# Mutating a nanobody against an Rrf2 family transcriptional regulator

Our target is an Rrf2 family transcriptional regulator from a Rhodothermales bacterium.

Target sequence: MFSKTFQYGLKASVLLALRPEGEYVKVREMSEQLHIPKSVLAKTLQVLGSAGVIDTLRGPSGGCRWNTASDGLSLVDLAQILEGDFQFQGCLLGLTDCGPEDNCILPEFSPARLQSAMQAVSLRDVAEQCRGRSDYNQTKDS

Starting nanobody, numbered sequentially rather than by an antibody scheme: QVQLQESGGGLVQPGGSLRLSCAASGTGGSLINLGWYRQAPGKERELVASIFISGSTYYAESVEGRFTISRDNVKNTLYLQMNSLKPEDTAMYYCRDEPSKSWGQGTQVTVSS

Here is the predicted structure of the unmutated complex.
């Protein structure tokens, strides 16, 4: 259902959104913390930077940082940015009459339910739900 | 290159309202995420509000409930409705296309009796 590209983009976005405002983070540090190969992560970060989801800065003081203008970005918006023409299409089983207006035999996973759920969740919401979890805790030593 | 032109600024009394417009034109930008920023004298430029092509919005705390951002995707125009204006809202207001990092030239808003 969701690609690795979407998963990596979401993880990177959450990590950056939880950093202090204005702080740049090196791609190597992100790669190590998220356990994503640096080359793969860099491609994902390039997409996010080109779309203005994050800011990028070259040089020794640079890296990636969260763009506060992206706090309102929904999960659907992120998927659209990372996947291009992202849409929930049809049914998980491929039934031709299972769409946004039809009753789905898997109602928890209907295209309409998934679209609504993802549209209702902002990246800021996701980041705050992740705050303090071990994967995103900068102060885990002690 | 995206080109941005703000308009609608002016002098208004405290408690008044203004509506800012930003016309976007040109090529090279996706206009996925558009924002209004402001810069008061002696201060750094700060984000006021942003809106995605989907309609998702963000507002800075200092303006939430008083300002409303909107966009017309057919005309490629961004709006900022500013109500209950305060002297602290006095600033040069800029629109920005976040993907292309393009700025307009700004429009002055002055809130003074």
């Amino acid at each position: 259902m969701f690609s690795k590209t979407f998963q990596y983009g979401l993880k990177a976005s959450v990590l950056l959104a939880l950093r202090p405002e204005g702080e740049y983070v090196k791609v190597r540090e992100m790669s190590e913390q998220l356990h994503i190969p640096k080359s793969v992560l860099a491609k994902t970060l390039q997409v996010l930077g080109s779309a203005g989801v994050i800011d990028t800065l070259r040089g020794p003081s640079g890296g990636c940082r969260w763009n506060t203008a992206s706090d309102g970005l929904s999960l659907v918006d992120l998927a659209q940015i990372l996947e291009g023409d992202f849409q929930f299409q049809g049914c998980l089983l491929g039934l031709t009459d299972c769409g946004p207006e039809d009753n789905c035999i898997l109602p928890e996973f209907s295209p309409a339910r998934l679209q609504s759920a993802m549209q209702a969740v902002s990246l800021r919401d996701v980041a705050e739900q992740c705050r303090g979890r071990s994967d995103y805790n900068q102060t885990k030593d002690s | 290159q995206v080109q941005l032109q703000e308009s609608g600024g002016g002098l208004v009394q405290p408690g008044g309202s203004l509506r800012l417009s930003c016309a976007a034109s040109g090529t090279g930008g996706s206009l996925i995420n558009l924002g209004w920023y402001r810069q008061a004298p002696g201060k750094e430029r700060e984000l006021v509000a942003s809106i995605f092509i989907s309609g998702s919005t963000y507002y800075a705390e200092s303006v939430e409930g008083r300002f409303t951002i909107s966009r017309d995707n057919v005309k490629n125009t961004l709006y900022l409705q500013m109500n209950s204006l305060k002297p602290e809202d006095t600033a040069m207001y800029y629109c920005r296309d976040e993907p292309s990092k393009s700025w307009g030239q700004g429009t002055q808003v002055t809130v003074s009796s």

Every structure and binding outcome here is a computed prediction, with no measurement behind it.

## Trial 1: E98->T

According to the prediction, E98->T makes the binder much worse at holding the target. In the starting design, E98 in the binder's CDR3 loop hydrogen-bonds to target N67 and rests against target A69. With threonine, the nanobody can no longer be placed reliably, perhaps because this short, branched side chain lacks the reach. Our template, meaning the best design so far, remains the starting one.

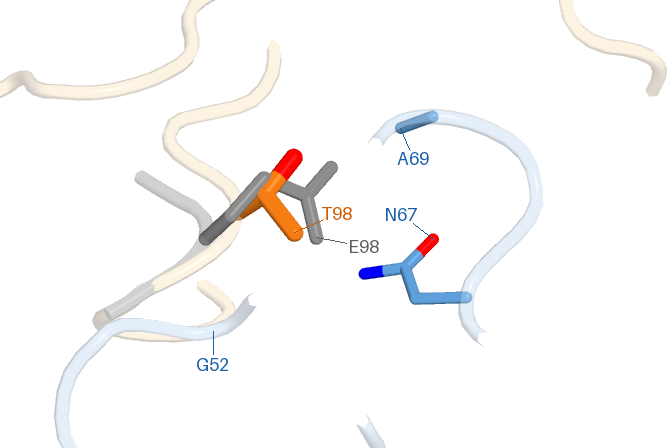
E98->T beside target G52, N67 and A69, with the old side chain gray, the new one orange and target residues blue. These views use one predicted model apiece and draw its polar contacts as dashes; a bond that most other predictions lack is treated as absent in the text.

## Trial 2: Y58->L

In silico, Y58->L should lower affinity for the target sharply. We are now in the binder's CDR2, where Y58 lies against target D71. Leucine is hydrophobic but offers neither a flat ring nor a hydroxyl, and no convincing complex emerges. Being greasy, it seems, is not enough here.

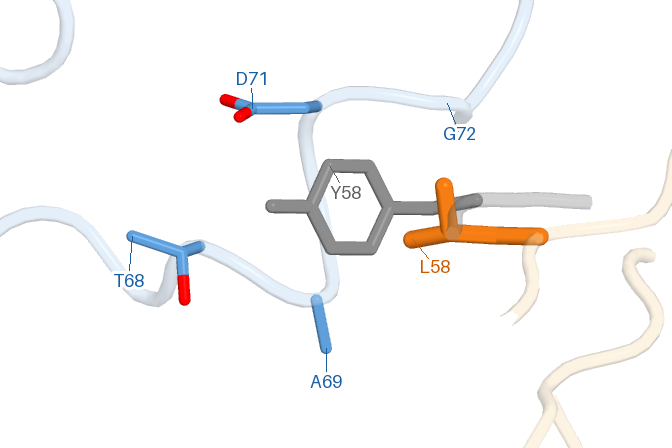
Y58->L with target T68, A69, D71 and G72.

## Trial 3: E98->M

The E98->M variant, set against the template, is predicted to be a far weaker binder. Methionine has roughly glutamate's reach and might cover target A69, but it is a poor hydrogen-bond partner for target N67. The binding mode becomes uncertain, which suggests that length alone does not satisfy this position.

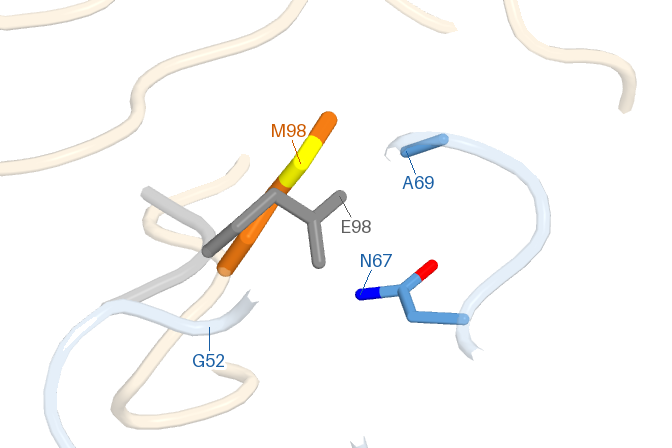
E98->M near target G52, N67 and A69.

## Trial 4: T57->S

The prediction is that T57->S makes the binder better at holding the target. This CDR2 mutation removes a methyl group and keeps the hydroxyl. Both residues only graze target G72, so the contacts do not explain the gain. We carry S57 forward in the new template.

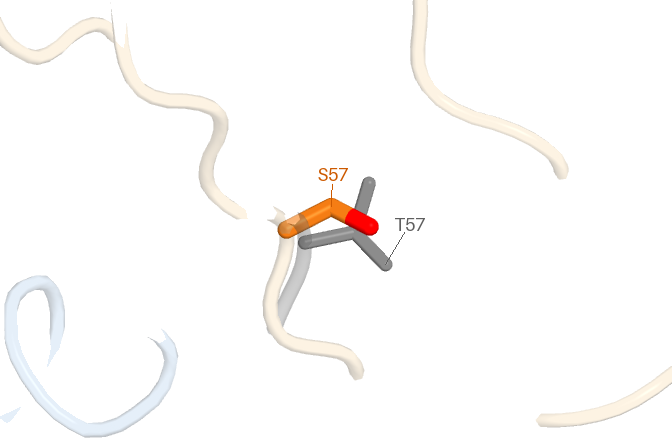
T57->S, with no target residue near enough to be drawn.

## Trial 5: Y58->D

In silico, Y58->D should cost a great deal of affinity. In the current template, binder Y58 leans on target T68 and D71; with aspartate, we get no dependable placement. A negative charge next to D71 may be unwelcome, but neutral leucine also fares badly, so the likelier common cause is the missing tyrosine ring.

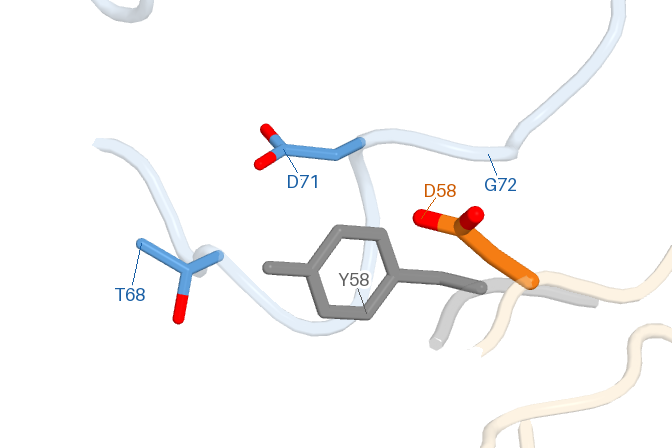
Y58->D alongside target T68, D71 and G72.

## Trial 6: K101->A

Set against the template, the K101->A variant is a much weaker binder in the model. K101, in the binder's CDR3, hydrogen-bonds to the backbone of target T56. Alanine has no long arm or amino group to offer, and the variant finds no clear seat on the target. We can infer that the lysine helps position this template.

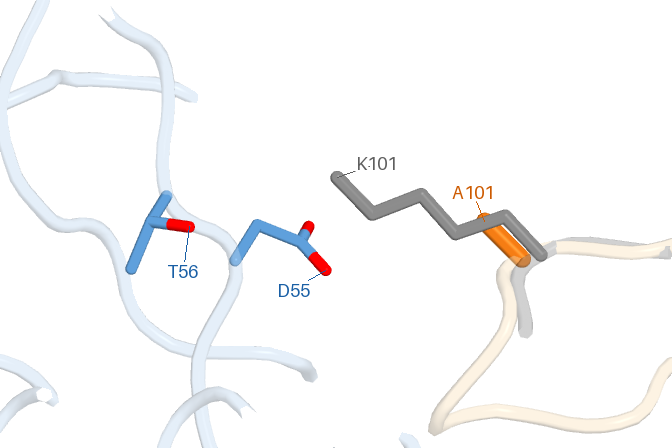
K101->A with target D55 and T56.

## Trial 7: E98->R

According to the prediction, E98->R leaves the binder far worse at holding the target. Glutamate's bond to target N67 and its contact with target A69 give way to an uncertain arrangement. Arginine can hydrogen-bond too, but it is longer and reverses the charge, and either difference could suit this spot poorly. The template keeps E98.

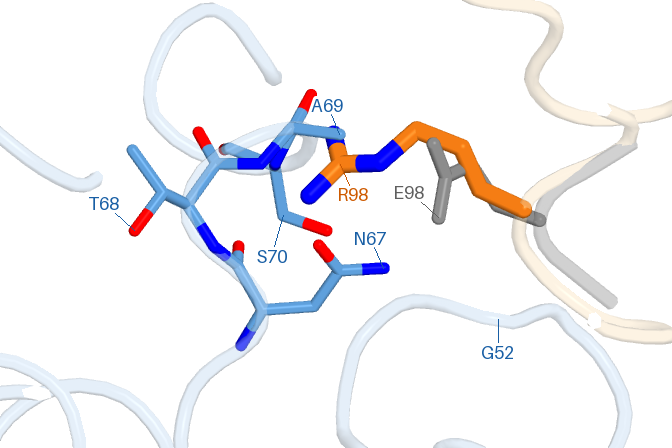
E98->R, overlaid on the earlier design's pose, among target G52, N67, T68, A69 and S70.

## Trial 8: S50->F/S56->R/K101->A

In silico, S50->F/S56->R/K101->A should reduce affinity severely. In the binder's CDR2, S50 sits against target A69 and bonds to its backbone, while S56 bonds to target D77. Both small residues become bulky, and CDR3 again loses the lysine that reaches target T56. No trustworthy complex results. Crowding is plausible, but K101->A is already damaging alone, so we cannot judge the serine mutations from this.

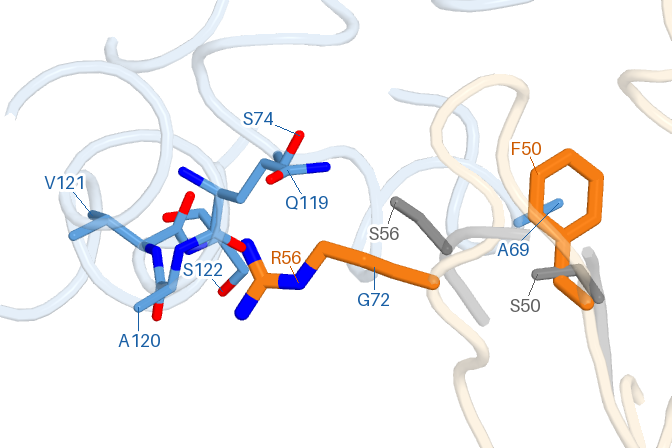
S56->R and S50->F, overlaid on the earlier design's pose, with target residues including A69, G72, S74 and Q119.

## Trial 9: G29->A/N33->H/E98->F

The G29->A/N33->H/E98->F variant, compared with the template, is predicted to be a stronger binder. Let's start in the binder's CDR1. Position 29 makes no lasting target contact before or after. N33 only brushes the target in the template, whereas H33 hydrogen-bonds to the backbone of target G52 and A69 and presses against A69 and S70. Next door, binder I32 picks up contact with target I81.

In CDR3, F98 gives up the bond to target N67 and lies against target G52 and A69. So that bond is dispensable, at least in this company. A rigid ring may supply packing that threonine, methionine and arginine cannot, or it may depend on H33. We cannot credit any one mutation, and all three enter the template.

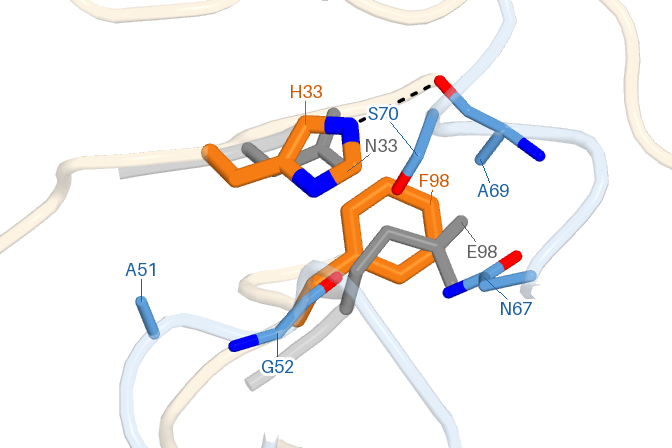
N33->H and E98->F with target A51, G52, N67, A69 and S70.

## Trial 10: H33->F

By the prediction, H33->F gives the binder a better hold on the target. Histidine's backbone hydrogen bonds disappear, and phenylalanine instead nestles against target G52, A69, S70 and L73. Its neighbours adjust: binder F98 trades target G52 for N67, binder I32 leaves target I81, and binder F52 leaves target S70.

Notice that we lose hydrogen bonds and still come out ahead. A reasonable reading is that this patch, with its small residues and a leucine, rewards nonpolar coverage more than polar bonds, which must repay the cost of shedding water. F33 joins the template.

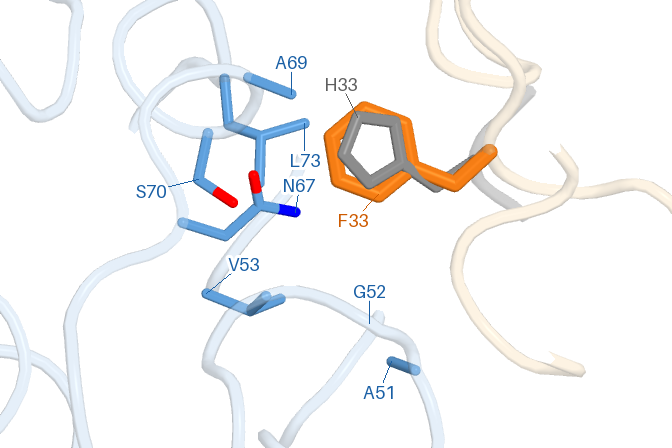
H33->F among target residues including G52, A69, S70 and L73.

## Trial 11: S50->K/S56->G/P99->K

In silico, S50->K/S56->G/P99->K should lower affinity drastically. A long, charged lysine replaces the binder serine tucked against target A69. Glycine removes the hydroxyl that bonds to target D77, and another lysine replaces the CDR3 proline resting on target A51. The model cannot settle on a complex. Crowding, lost bonds and looser loops could all contribute, and this trial does not separate them.

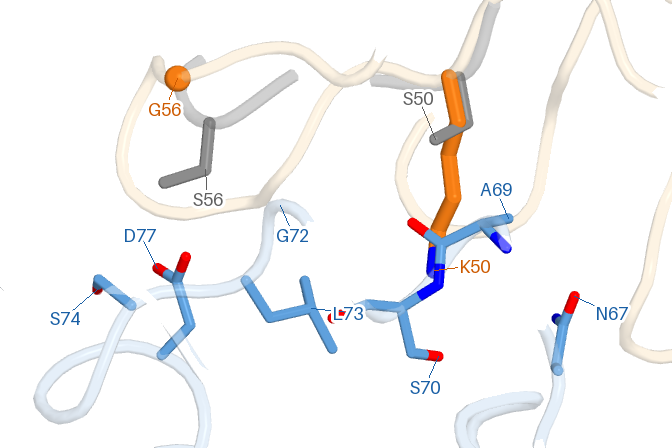
S50->K and S56->G, overlaid on the earlier design's pose, with target residues including A69, S70, S74 and D77.

## Trial 12: F33->P/F52->L/S54->G

Next to the template, the F33->P/F52->L/S54->G variant is computed to be a far weaker binder. We remove the CDR1 ring covering target A69 and L73, shrink the CDR2 side chain lying on target L73, D77 and I81, and delete binder S54's hydroxyl, which bonds to D77. No reliable binding geometry remains. Probably too much packing goes at once, and proline may also distort the backbone.

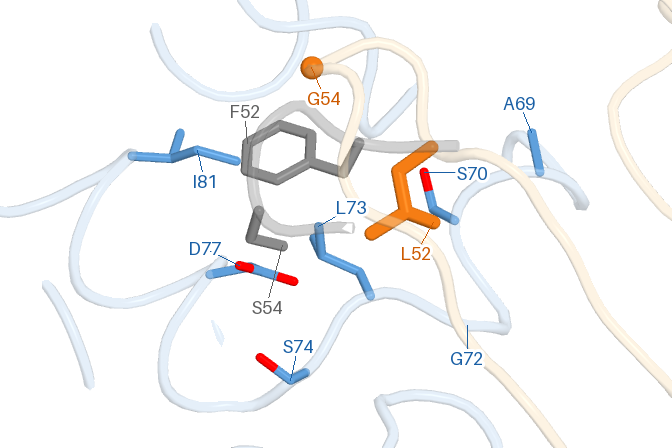
F52->L and S54->G with target residues including L73, D77 and I81.

## Trial 13: F33->W

According to the prediction, F33->W makes the binder worse at holding the target. Tryptophan keeps phenylalanine's partners and adds target V53. But look at what happens nearby: although binder Y58 gains contact with target A69, binder S50 loses both its packing and its backbone bond there. The larger ring seems to win its extra contact by disturbing a neighbour's fit. We keep F33.

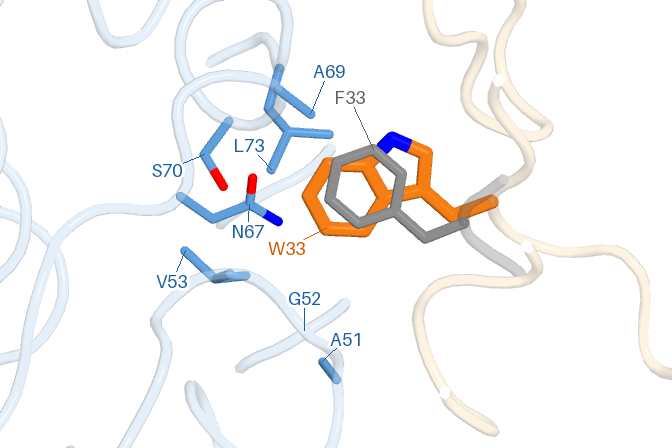
F33->W among target residues including G52, V53, A69 and L73.

## Trial 14: F33->Y

In silico, F33->Y should lower affinity by a wide margin. The ring still lies on target G52, A69 and L73. Its packing against target S70 gives way to hydrogen bonds with that side chain and with the backbone of A69 and S70. Those contacts do not, by themselves, explain such a loss. Burying the hydroxyl may cost more than its bonds return, which would fit phenylalanine's advantage over histidine.

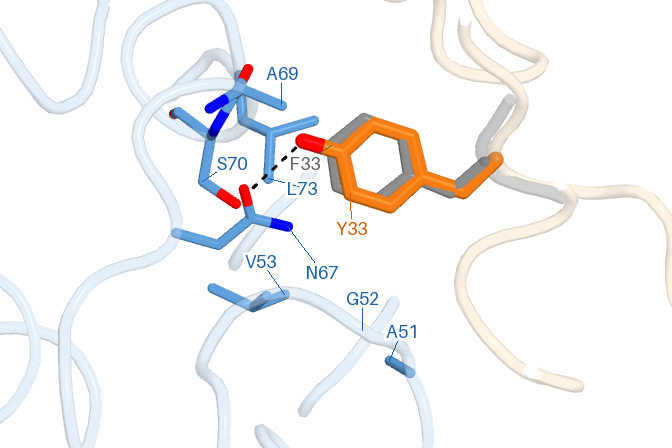
F33->Y among target residues including G52, A69, S70 and L73.

## Trial 15: F33->H/I53->N/S57->T

The F33->H/I53->N/S57->T variant is expected to bind much more weakly than the template. Histidine regains its bonds to the backbone of target G52 and A69, but now packs only against A69. Binder position 53, in CDR2, has no persistent target contact either way, and position 57 still skims target G72.

Meanwhile, binder F52 shifts from target D77 and I81 to V53 and S70, and binder Y58 gains target A69. Two of these mutations undo earlier gains, which may account for the decline; the effect of I53->N remains unknown.

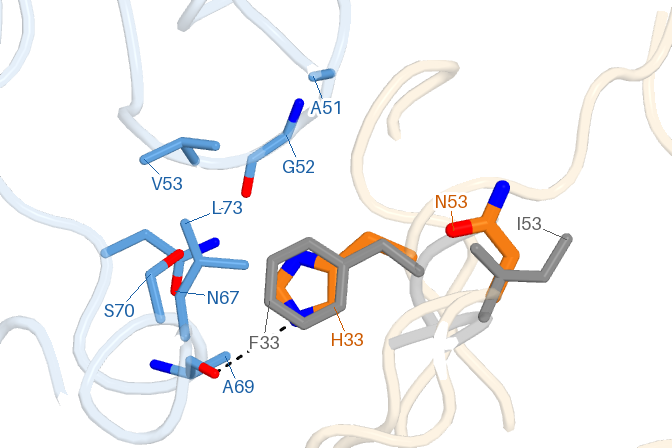
F33->H and I53->N with target residues including G52, V53, A69 and S70.

## Trial 16: F33->V/Y58->N/F98->H

The prediction has F33->V/Y58->N/F98->H making the binder far worse at holding the target. Each CDR has an aromatic residue swapped for something smaller or more polar. In the template, binder F33 and F98 both meet target A69, while binder Y58 covers target T68 and D71. Without them, the nanobody has no well-defined position. That fits a need for broad ring surfaces, though we cannot apportion the blame.

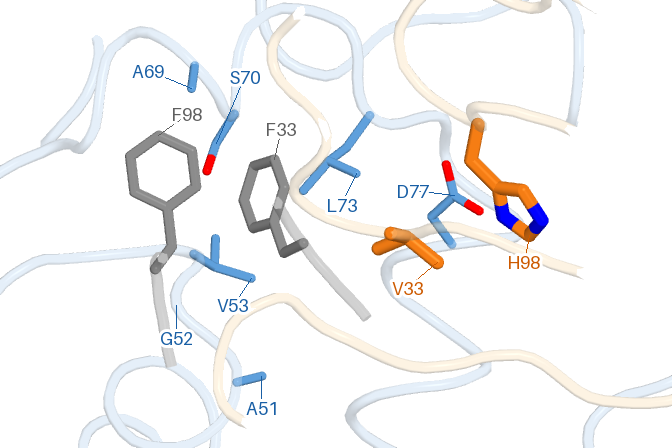
F33->V and F98->H with target residues including G52, A69, S70 and L73.

## Trial 17: I32->L/S54->N/S57->T

In silico, I32->L/S54->N/S57->T should lower affinity for the target. In the binder, L32 touches target A51 just as isoleucine does, N54 keeps the bond to target D77 and adds target Q80, and Y58 gains target A69. Position 57 stays at the fringe, by target G72. Nothing in these contacts explains the drop. The return to threonine is a suspect, given trial 4, but it is not isolated here. The template stands.

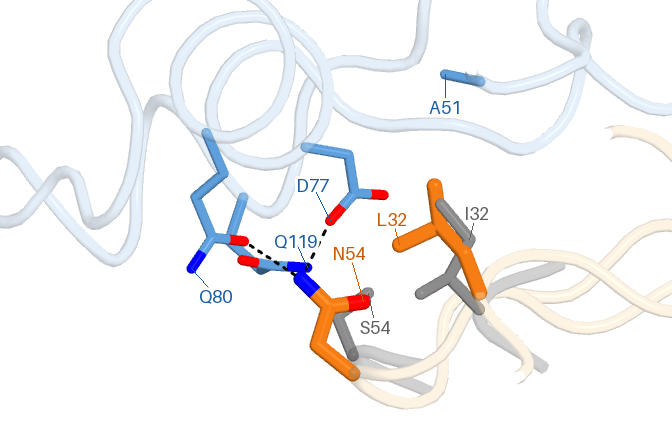
S54->N and I32->L with target A51, D77, Q80 and Q119.

## Trial 18: S57->N

The S57->N variant, set against the template, is predicted to be a roughly equivalent binder. Asparagine, like serine, makes only glancing contact with target G72. Neither branches at the beta carbon as threonine does, so this position may matter through the binder's own local shape. We stay with S57.

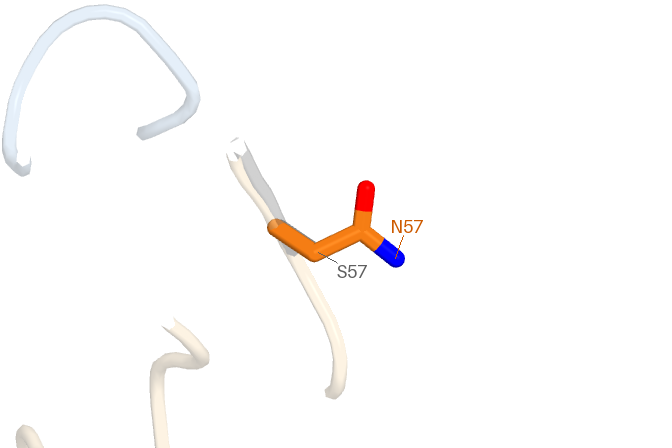
S57->N, with no target residue close enough to appear.

## The design carrying G29->A/N33->F/T57->S/E98->F

Our best design overall is the template from trial 10. It is predicted to bind far better than the starting nanobody, and its interface is modelled with confidence.

Final sequence: QVQLQESGGGLVQPGGSLRLSCAASGTGASLIFLGWYRQAPGKERELVASIFISGSSYYAESVEGRFTISRDNVKNTLYLQMNSLKPEDTAMYYCRDFPSKSWGQGTQVTVSS

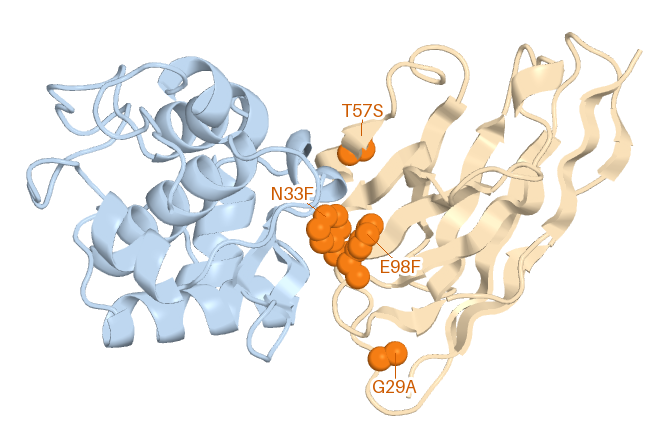
The whole final complex, with the target pale blue, the binder pale orange and side chains that differ from the start as orange spheres.

So what does this target want? The predictions favor a snug, largely nonpolar enclosure around target A69, built from binder F33, F98, framework L47 and a small S50 that bonds to the target backbone. The clearest preference is phenylalanine at 33, ahead of histidine, tyrosine and tryptophan. Phenylalanine at 98 is supported only in combination, while threonine, methionine and arginine there each fall far below glutamate.

Around that centre, the predictions favor binder Y58 over target T68 and D71, with neither leucine nor aspartate standing in, and serine or asparagine rather than threonine at binder position 57. They also support keeping binder F52 against target L73, D77 and I81, binder S54 and S56 bonded to target D77, and binder I32 and P99 on target A51, although these are only ever mutated in groups. Binder K101 matters in an earlier template, so it is prudent to keep, even though its bond is not among the final contacts.

What the predictions discourage is stripping away the aromatic rings, putting extra bulk or polarity at position 33, and assuming that an added hydrogen bond means a better binder.